# Side-chain recognition of a fibronectin type-III domain by an antibody Fv

A site that mixes aromatic and aliphatic side chains with a carboxylate and exposed backbone poses a double problem: a binder must cover nonpolar surface while replacing the hydrogen bonds of the water it displaces. Here, such a site lay on a fibronectin type-III domain-containing protein from Verrucomicrobiota. All structures and outcomes described are plausible but untested model predictions.

Target: MLDLSISGDQVYVNWGWQGYSAFLDQCELQVDRADSKGFVMLAIDTTPGYTDTQPFPSAPAKWTYQAIYRVADNRVGQWSNAVSIAVGV

Starting Fv: VH: QVQLVQSGAEVKKPGSSVKVSCKASGYTISDHETHWVRQAPGQGLEWIGYIYPLEDELEYNQNFKDKATITADESTNTAYMELSSLRSEDTAFYFCARLQTSINYWGQGTTVTVSS VL: DIQLTQSPSSLSASVGDRVTMSCKSSQSIYLSDFGQIQLAWYQQKPGKAPKLLIYWASSLNSGVPSRFSGSGSGTDFTLTISSLQPEDIATYYCHQNLYLWTFGGGTKLEIK

Predicted structure:
Amino acid sequence: MLDLSISGDQVYVNWGWQGYSAFLDQCELQVDRADSKGFVMLAIDTTPGYTDTQPFPSAPAKWTYQAIYRVADNRVGQWSNAVSIAVGV
Amino acid sequence: QVQLVQSGAEVKKPGSSVKVSCKASGYTISDHETHWVRQAPGQGLEWIGYIYPLEDELEYNQNFKDKATITADESTNTAYMELSSLRSEDTAFYFCARLQTSINYWGQGTTVTVSS
Amino acid sequence: DIQLTQSPSSLSASVGDRVTMSCKSSQSIYLSDFGQIQLAWYQQKPGKAPKLLIYWASSLNSGVPSRFSGSGSGTDFTLTISSLQPEDIATYYCHQNLYLWTFGGGTKLEIK
């Protein structure tokens, strides 16, 4: 499950292994920044937690995050529920 | 660029102890499981235990609970395994390893020889 | 505890032969949450650390020659070398990580 927060004018993506760390290699994070590009790669991360360093937009926006675990070049399991957070003004 | 480098060979007398180090480079050791495996001469691989500091995990094979002590020091990026009350049957190669399903990094091995 | 039993303990074959070896688990090692069998095969040459060949029972690790393959389901697993090469002289271990770690006793492969 993803949990989002605002920390120091940045979005913090709180993700974890959910007890499966021994069976998994990485977590792929994606973000949809409400810019008509849809979900794009944010990071492939090996340590729980990620700070999205993208500056907030000048107009209000809703950024949506999703994640999936990986082993080697393979996605495993299911995508997380997509989770959104309000950013900007 | 991920590498595990172990300390050098040790010759010890029965009843003494030895501490083998496993220094990680290319990643932060506390973020992953570090396992220890031994192999007596001409024998198979035997799992000793593991440490995973990020999740406060430390587990031992029951056969090694009174023999081995596994620790890690994040400031030096190094895992350790100490063997106590050494006997001749503790003579073996000792490996550290970081294994996730397809990720496979082993140290080069450390020979521990226990002889009078 | 999960036990892995390998057979045969040693094996001799000629270059070009098809070679098979077996690993049997005392219980299921299937991780249902991700639908994958937690069995790996390692190759070890004397004086060297083990090298991963196969993970998930049948997935070939990157850089491993395609003559190696793994198969099996339930508790019975097989490593196959389709055409044995001189450099394949080694001891082969199966390994499970579903619950802690277990290695099989190994199969020592020699070429005649």

Numbering is sequential along each chain. Binder residues are labelled VH or VL, and unlabelled residues are the target's. Each round was compared with the template, the best design up to that point.

## Round 1

VH p.Thr101Tyr/p.Ser102Leu was combined with VL p.Leu31Val/p.Phe34Met. VH Thr101 and Ser102 had hydrogen-bonded to Asp25 and nearby backbone, VL Leu31 touched Phe23, and VL Phe34 covered a hydrophobic patch around Tyr20 and Val76. The variant was predicted to bind worse. No reliable pose emerged, and no single substitution could be blamed.

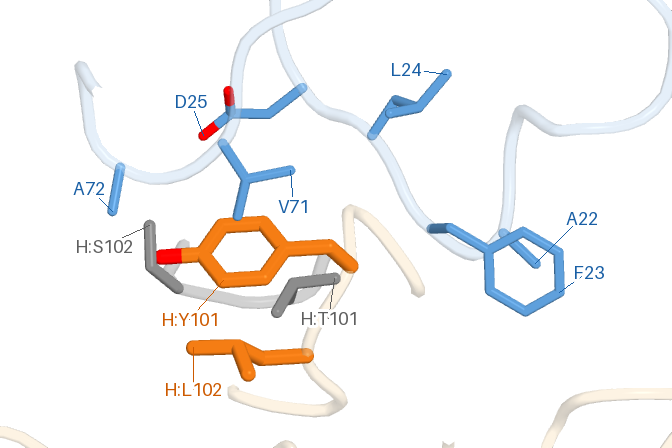
VH p.Thr101Tyr/p.Ser102Leu beside Phe23, Asp25 and Ala72, with old side chains gray, new ones orange and target residues blue. The close-ups each come from a single predicted structure, whose polar contacts are dashed; the text follows the consensus of the predictions, so the two can differ.

## Round 2

The same hydrogen-bonding pair was altered in VH p.Glu55Lys/p.Thr101His/p.Ser102Gly, alongside VL p.Tyr55Arg. VH Glu55 had no stable contact, while framework residue VL Tyr55 grazed Val71, Ala72 and Asn74. Predicted affinity was lower, and the starting design remained the template. The pose was again uncertain; both rounds had removed the hydroxyls at VH 101 and 102, one possible cause.

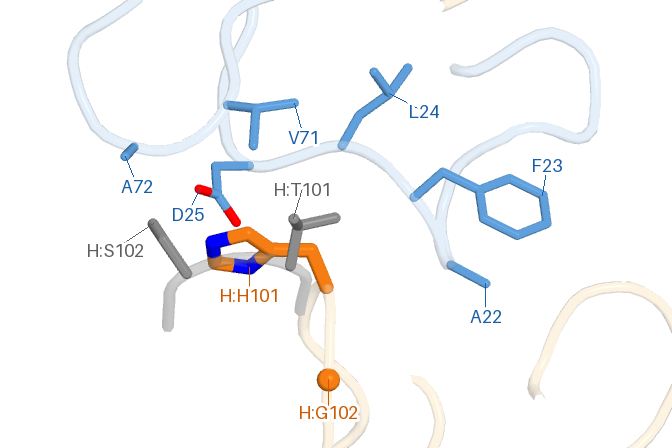
VH p.Thr101His/p.Ser102Gly near Phe23, Asp25 and Ala72.

## Round 3

VH p.Thr101Leu accompanied VL p.Tyr99Asp. The threonine had bonded to the Phe23 backbone and touched Val71; the tyrosine lacked lasting contacts. The pair was predicted to improve binding and was carried forward.

VH Leu101 packed against Phe23, Leu24 and Val71, while its backbone bonded to Leu24 and Asp25. VH His32 and Tyr52 gained bonds to Thr47 and Trp17, respectively, although VL Leu98 left Phe23. Since VL Asp99 made no steady contact, nonpolar burial by leucine was the likelier, though unisolated, explanation.

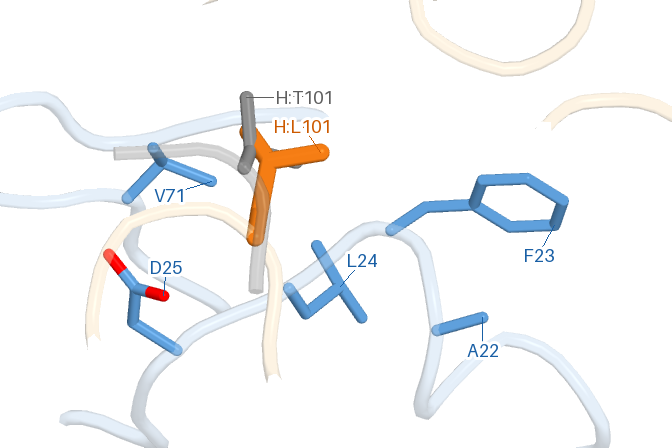
VH p.Thr101Leu with Phe23, Leu24, Asp25 and Val71.

## Round 4

VL p.Gln36Arg/p.Gln38His replaced two CDR-L1 glutamines, of which only VL Gln38 touched the target, at Phe23. Predicted affinity was essentially unchanged, so the template stood. Histidine kept that contact and arginine found no partner, suggesting a largely equivalent interface.

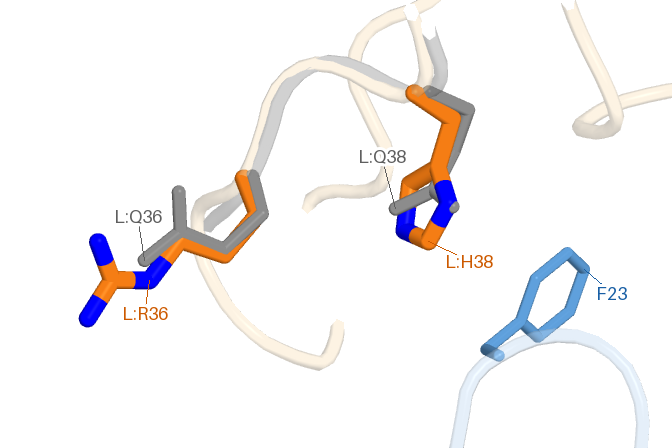
VL p.Gln36Arg/p.Gln38His and target Phe23.

## Round 5

VH p.Asp31Glu/p.Leu101Asp changed an aspartate resting on Thr47 and the leucine among Phe23, Leu24 and Val71. The combination was computed to be strongly unfavorable. The model could not place the Fv confidently. A carboxylate amid nonpolar groups and close to Asp25 was probably costly, although VH Glu31 may have contributed.

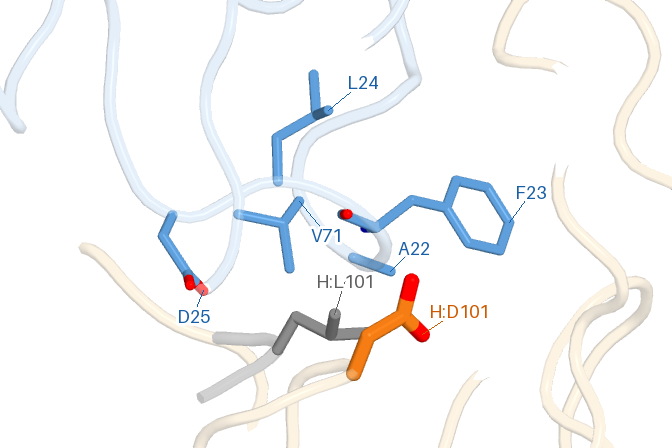
VH p.Leu101Asp among Phe23, Leu24, Asp25 and Val71.

## Round 6

VH p.Glu33Ser shortened a CDR-H1 side chain that hydrogen-bonded to Ser21. This design was superior by the score and became the template. Serine made no persistent contact; VL Tyr55 gained a bond to Asn74, and VL Asn97 stopped packing against Phe23. The contacts offered no clear explanation, though the glutamate's bond may not have repaid its desolvation.

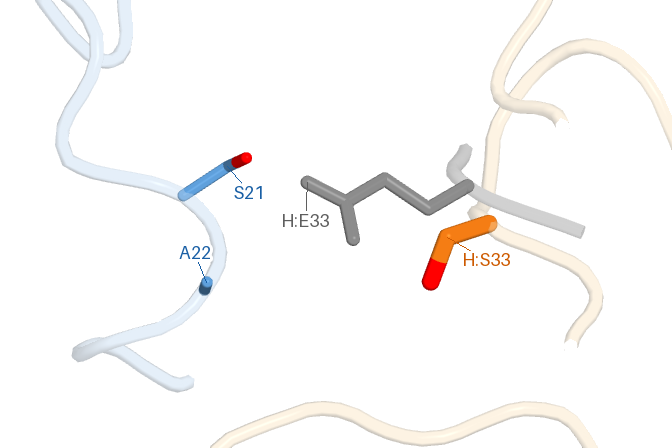
VH p.Glu33Ser beside Ser21 and Ala22.

## Round 7

VH p.Asp56Gly joined VL p.Asp33His/p.Gln36Arg/p.Gln38His. VL Asp33 had packed against and bonded to Tyr20, and VL Gln38 touched Phe23; the other two had no stable contacts. The resulting Fv was predicted to bind better, and all four substitutions were retained.

Both histidines preserved the earlier contacts, and VL Arg36 brushed Arg75 and Val76. New packing joined VH Gln100 to Leu24 and VL Phe34 to Phe23. Because the glutamine substitutions had been neutral in round 4, replacing the aspartates perhaps mattered more, but the template had also changed since then.

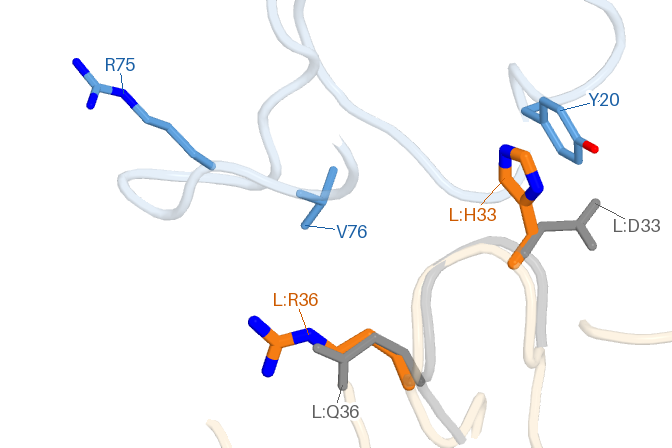
VL p.Asp33His/p.Gln36Arg with Tyr20, Arg75 and Val76.

## Round 8

VH p.Ser102Thr added a methyl group to a residue that bonded to Asp25 through both backbone and side chain. The change was computed to be roughly neutral, and serine was kept. Threonine reproduced both interactions, consistent with a position suited to a small hydroxyl residue.

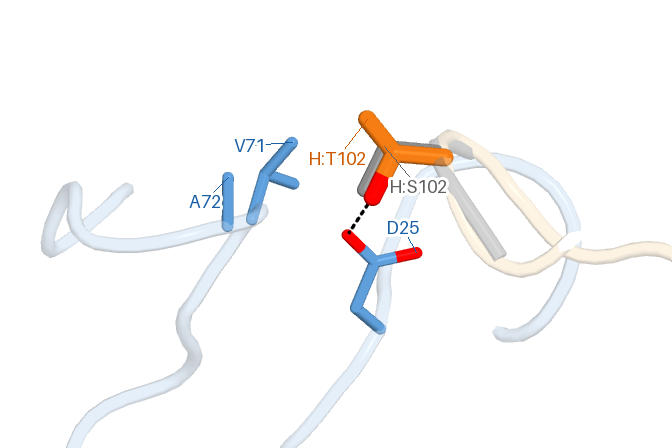
VH p.Ser102Thr near Asp25, Val71 and Ala72.

## Round 9

VL p.Trp56Gln replaced the CDR-L2 indole lying against Val71, Asn74 and Val76. Predicted affinity fell sharply. Glutamine only skimmed Val71, backbone bonds from VH Leu101 and Ile103 were lost, and VL Phe34 left Phe23. The broad ring probably both covered the valines and steadied neighboring loops.

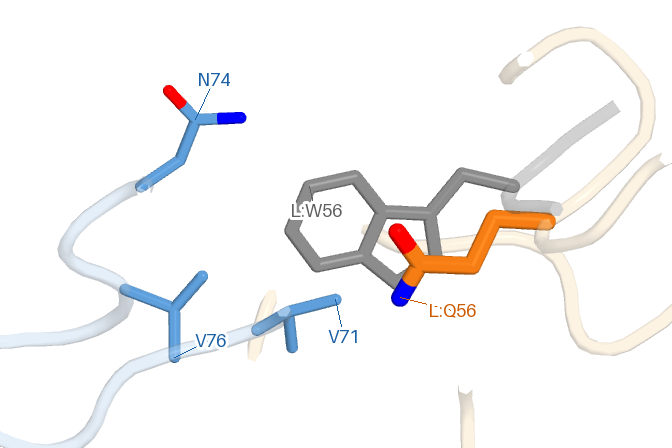
VL p.Trp56Gln opposite Val71, Asn74 and Val76.

## Round 10

VL p.Leu31Ser exchanged a leucine contacting Phe23 for a small polar residue. It was predicted to impair binding severely. Serine lost that contact, VH Gln100 lost its Ser21 bond and Leu24 packing, and VL Phe34 left Tyr69. New contacts elsewhere, including at Thr47 and Gln26, apparently could not compensate for reduced nonpolar burial.

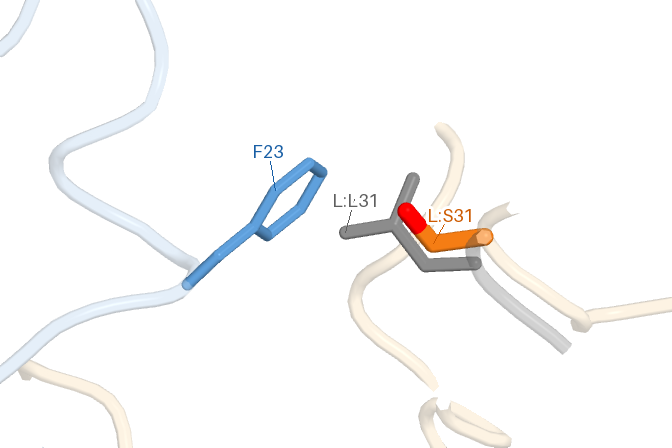
VL p.Leu31Ser and target Phe23.

## Round 11

VL p.Asn97Ala removed the CDR-L3 amide that bonded to the Ala22 backbone. The variant was far inferior by the score. Alanine made only marginal contact with Phe23, VL Tyr55 lost Asn74, and VH Gln100 exchanged its Ser21 bond for one to Asp25. The amide may therefore have helped align the wider interface.

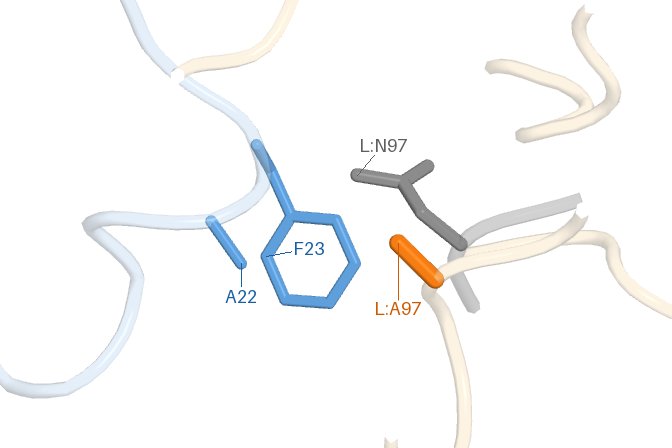
VL p.Asn97Ala beside Ala22 and Phe23.

## Round 12

VH p.Leu101Thr and VL p.His33Asp/p.His38Glu/p.Leu98Tyr included two reversions. VL His33 had engaged Tyr20, and the other three residues all touched Phe23. This set was predicted to bind much worse.

The acidic replacements kept their contacts, but VH Thr101 no longer packed against Phe23 or Leu24, and VL Tyr98 scarcely reached Phe23. VH Gln100 and Ile103 also lost bonds. Poorer enclosure of Phe23 was a plausible collective cause.

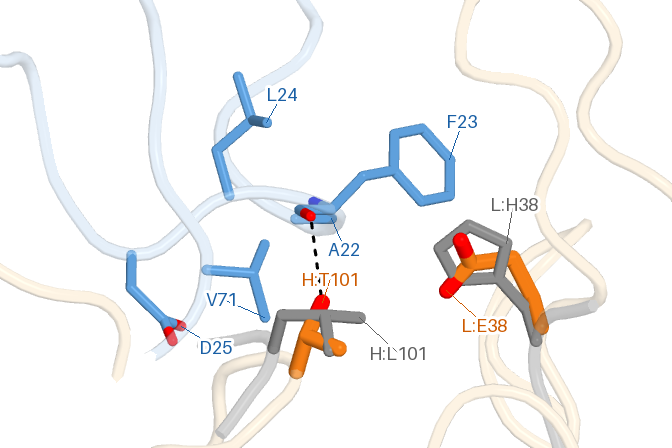
VH p.Leu101Thr and VL p.His38Glu around Phe23, Leu24 and Val71.

## Round 13

VH p.Gln100Phe was paired with VL p.Phe34Lys. The glutamine had bonded to the Ser21 and Leu24 backbone, while the phenylalanine contacted Tyr20, Phe23, Leu24, Tyr69, Val76 and Gly77. Together they were computed to be highly unfavorable. No dependable pose was obtained; either losing the amide or burying a charge could have been responsible.

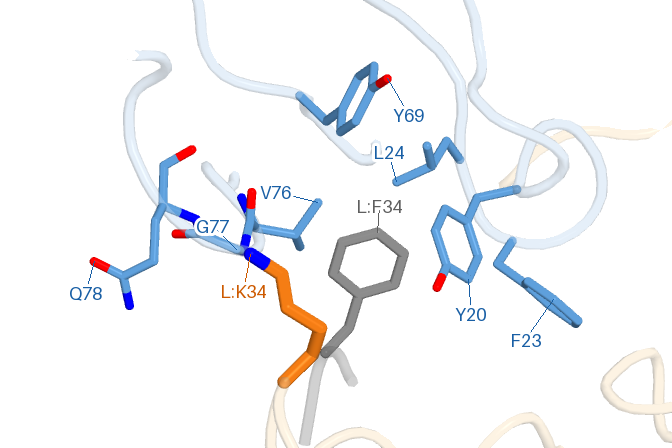
VL p.Phe34Lys, overlaid on the earlier design's pose, with Tyr20, Leu24, Tyr69 and Val76.

## Round 14

VH p.Ser102Lys placed a cation where serine bonded to Asp25. Predicted affinity was much lower, and the binding mode was unresolved. Despite the prospect of a salt bridge, lysine was probably too long for a position that had accepted threonine.

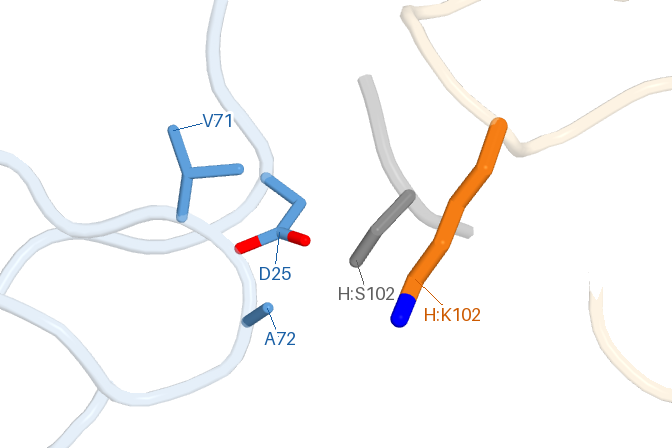
VH p.Ser102Lys near Asp25, Val71 and Ala72.

## Round 15

VH p.Ile103Leu and VL p.Leu98Met were chemically conservative. The isoleucine had packed against Asp25 and bonded to it through its backbone, and the leucine touched Phe23. A large impairment of binding was predicted. Without a trustworthy pose the cause remained unclear, although side-chain shape may have mattered at either position.

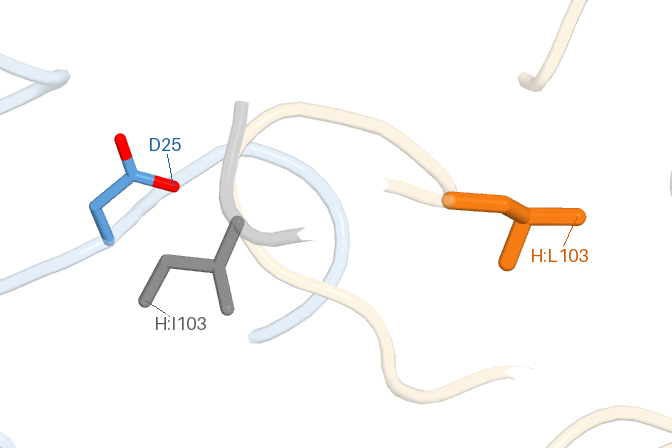
VH p.Ile103Leu, overlaid on the earlier design's pose, beside Asp25.

## The resulting design

The round 7 design was best overall, with a confidently modelled interface and predicted binding far better than at the start. It carried VH p.Glu33Ser/p.Asp56Gly/p.Thr101Leu and VL p.Asp33His/p.Gln36Arg/p.Gln38His/p.Tyr99Asp.

Final Fv: VH: QVQLVQSGAEVKKPGSSVKVSCKASGYTISDHSTHWVRQAPGQGLEWIGYIYPLEGELEYNQNFKDKATITADESTNTAYMELSSLRSEDTAFYFCARLQLSINYWGQGTTVTVSS VL: DIQLTQSPSSLSASVGDRVTMSCKSSQSIYLSHFGRIHLAWYQQKPGKAPKLLIYWASSLNSGVPSRFSGSGSGTDFTLTISSLQPEDIATYYCHQNLDLWTFGGGTKLEIK

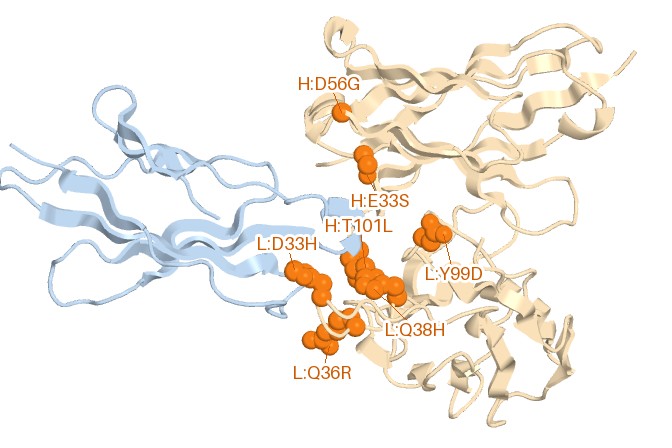
The final complex, with the target pale blue, the binder pale orange and substituted side chains as orange spheres.

## What the target required

The predictions favored nonpolar coverage of Phe23, Leu24, Val71 and Val76, supplied by leucines at VH 101 and VL 31 and aromatic rings at VL 34 and 56. They also favored compact hydrogen-bonding groups: serine or threonine at VH 102 for Asp25, asparagine at VL 97 for the Ala22 backbone, and probably glutamine at VH 100. At VH 33, serine was preferred to glutamate.

Single substitutions argued against smaller polar residues at VL 31 and 56, loss of the VL 97 amide, and lysine at VH 102. Combined substitutions argued, less conclusively, against charge at VH 101 or VL 34 and against reshaping VH Ile103 or VL Leu98.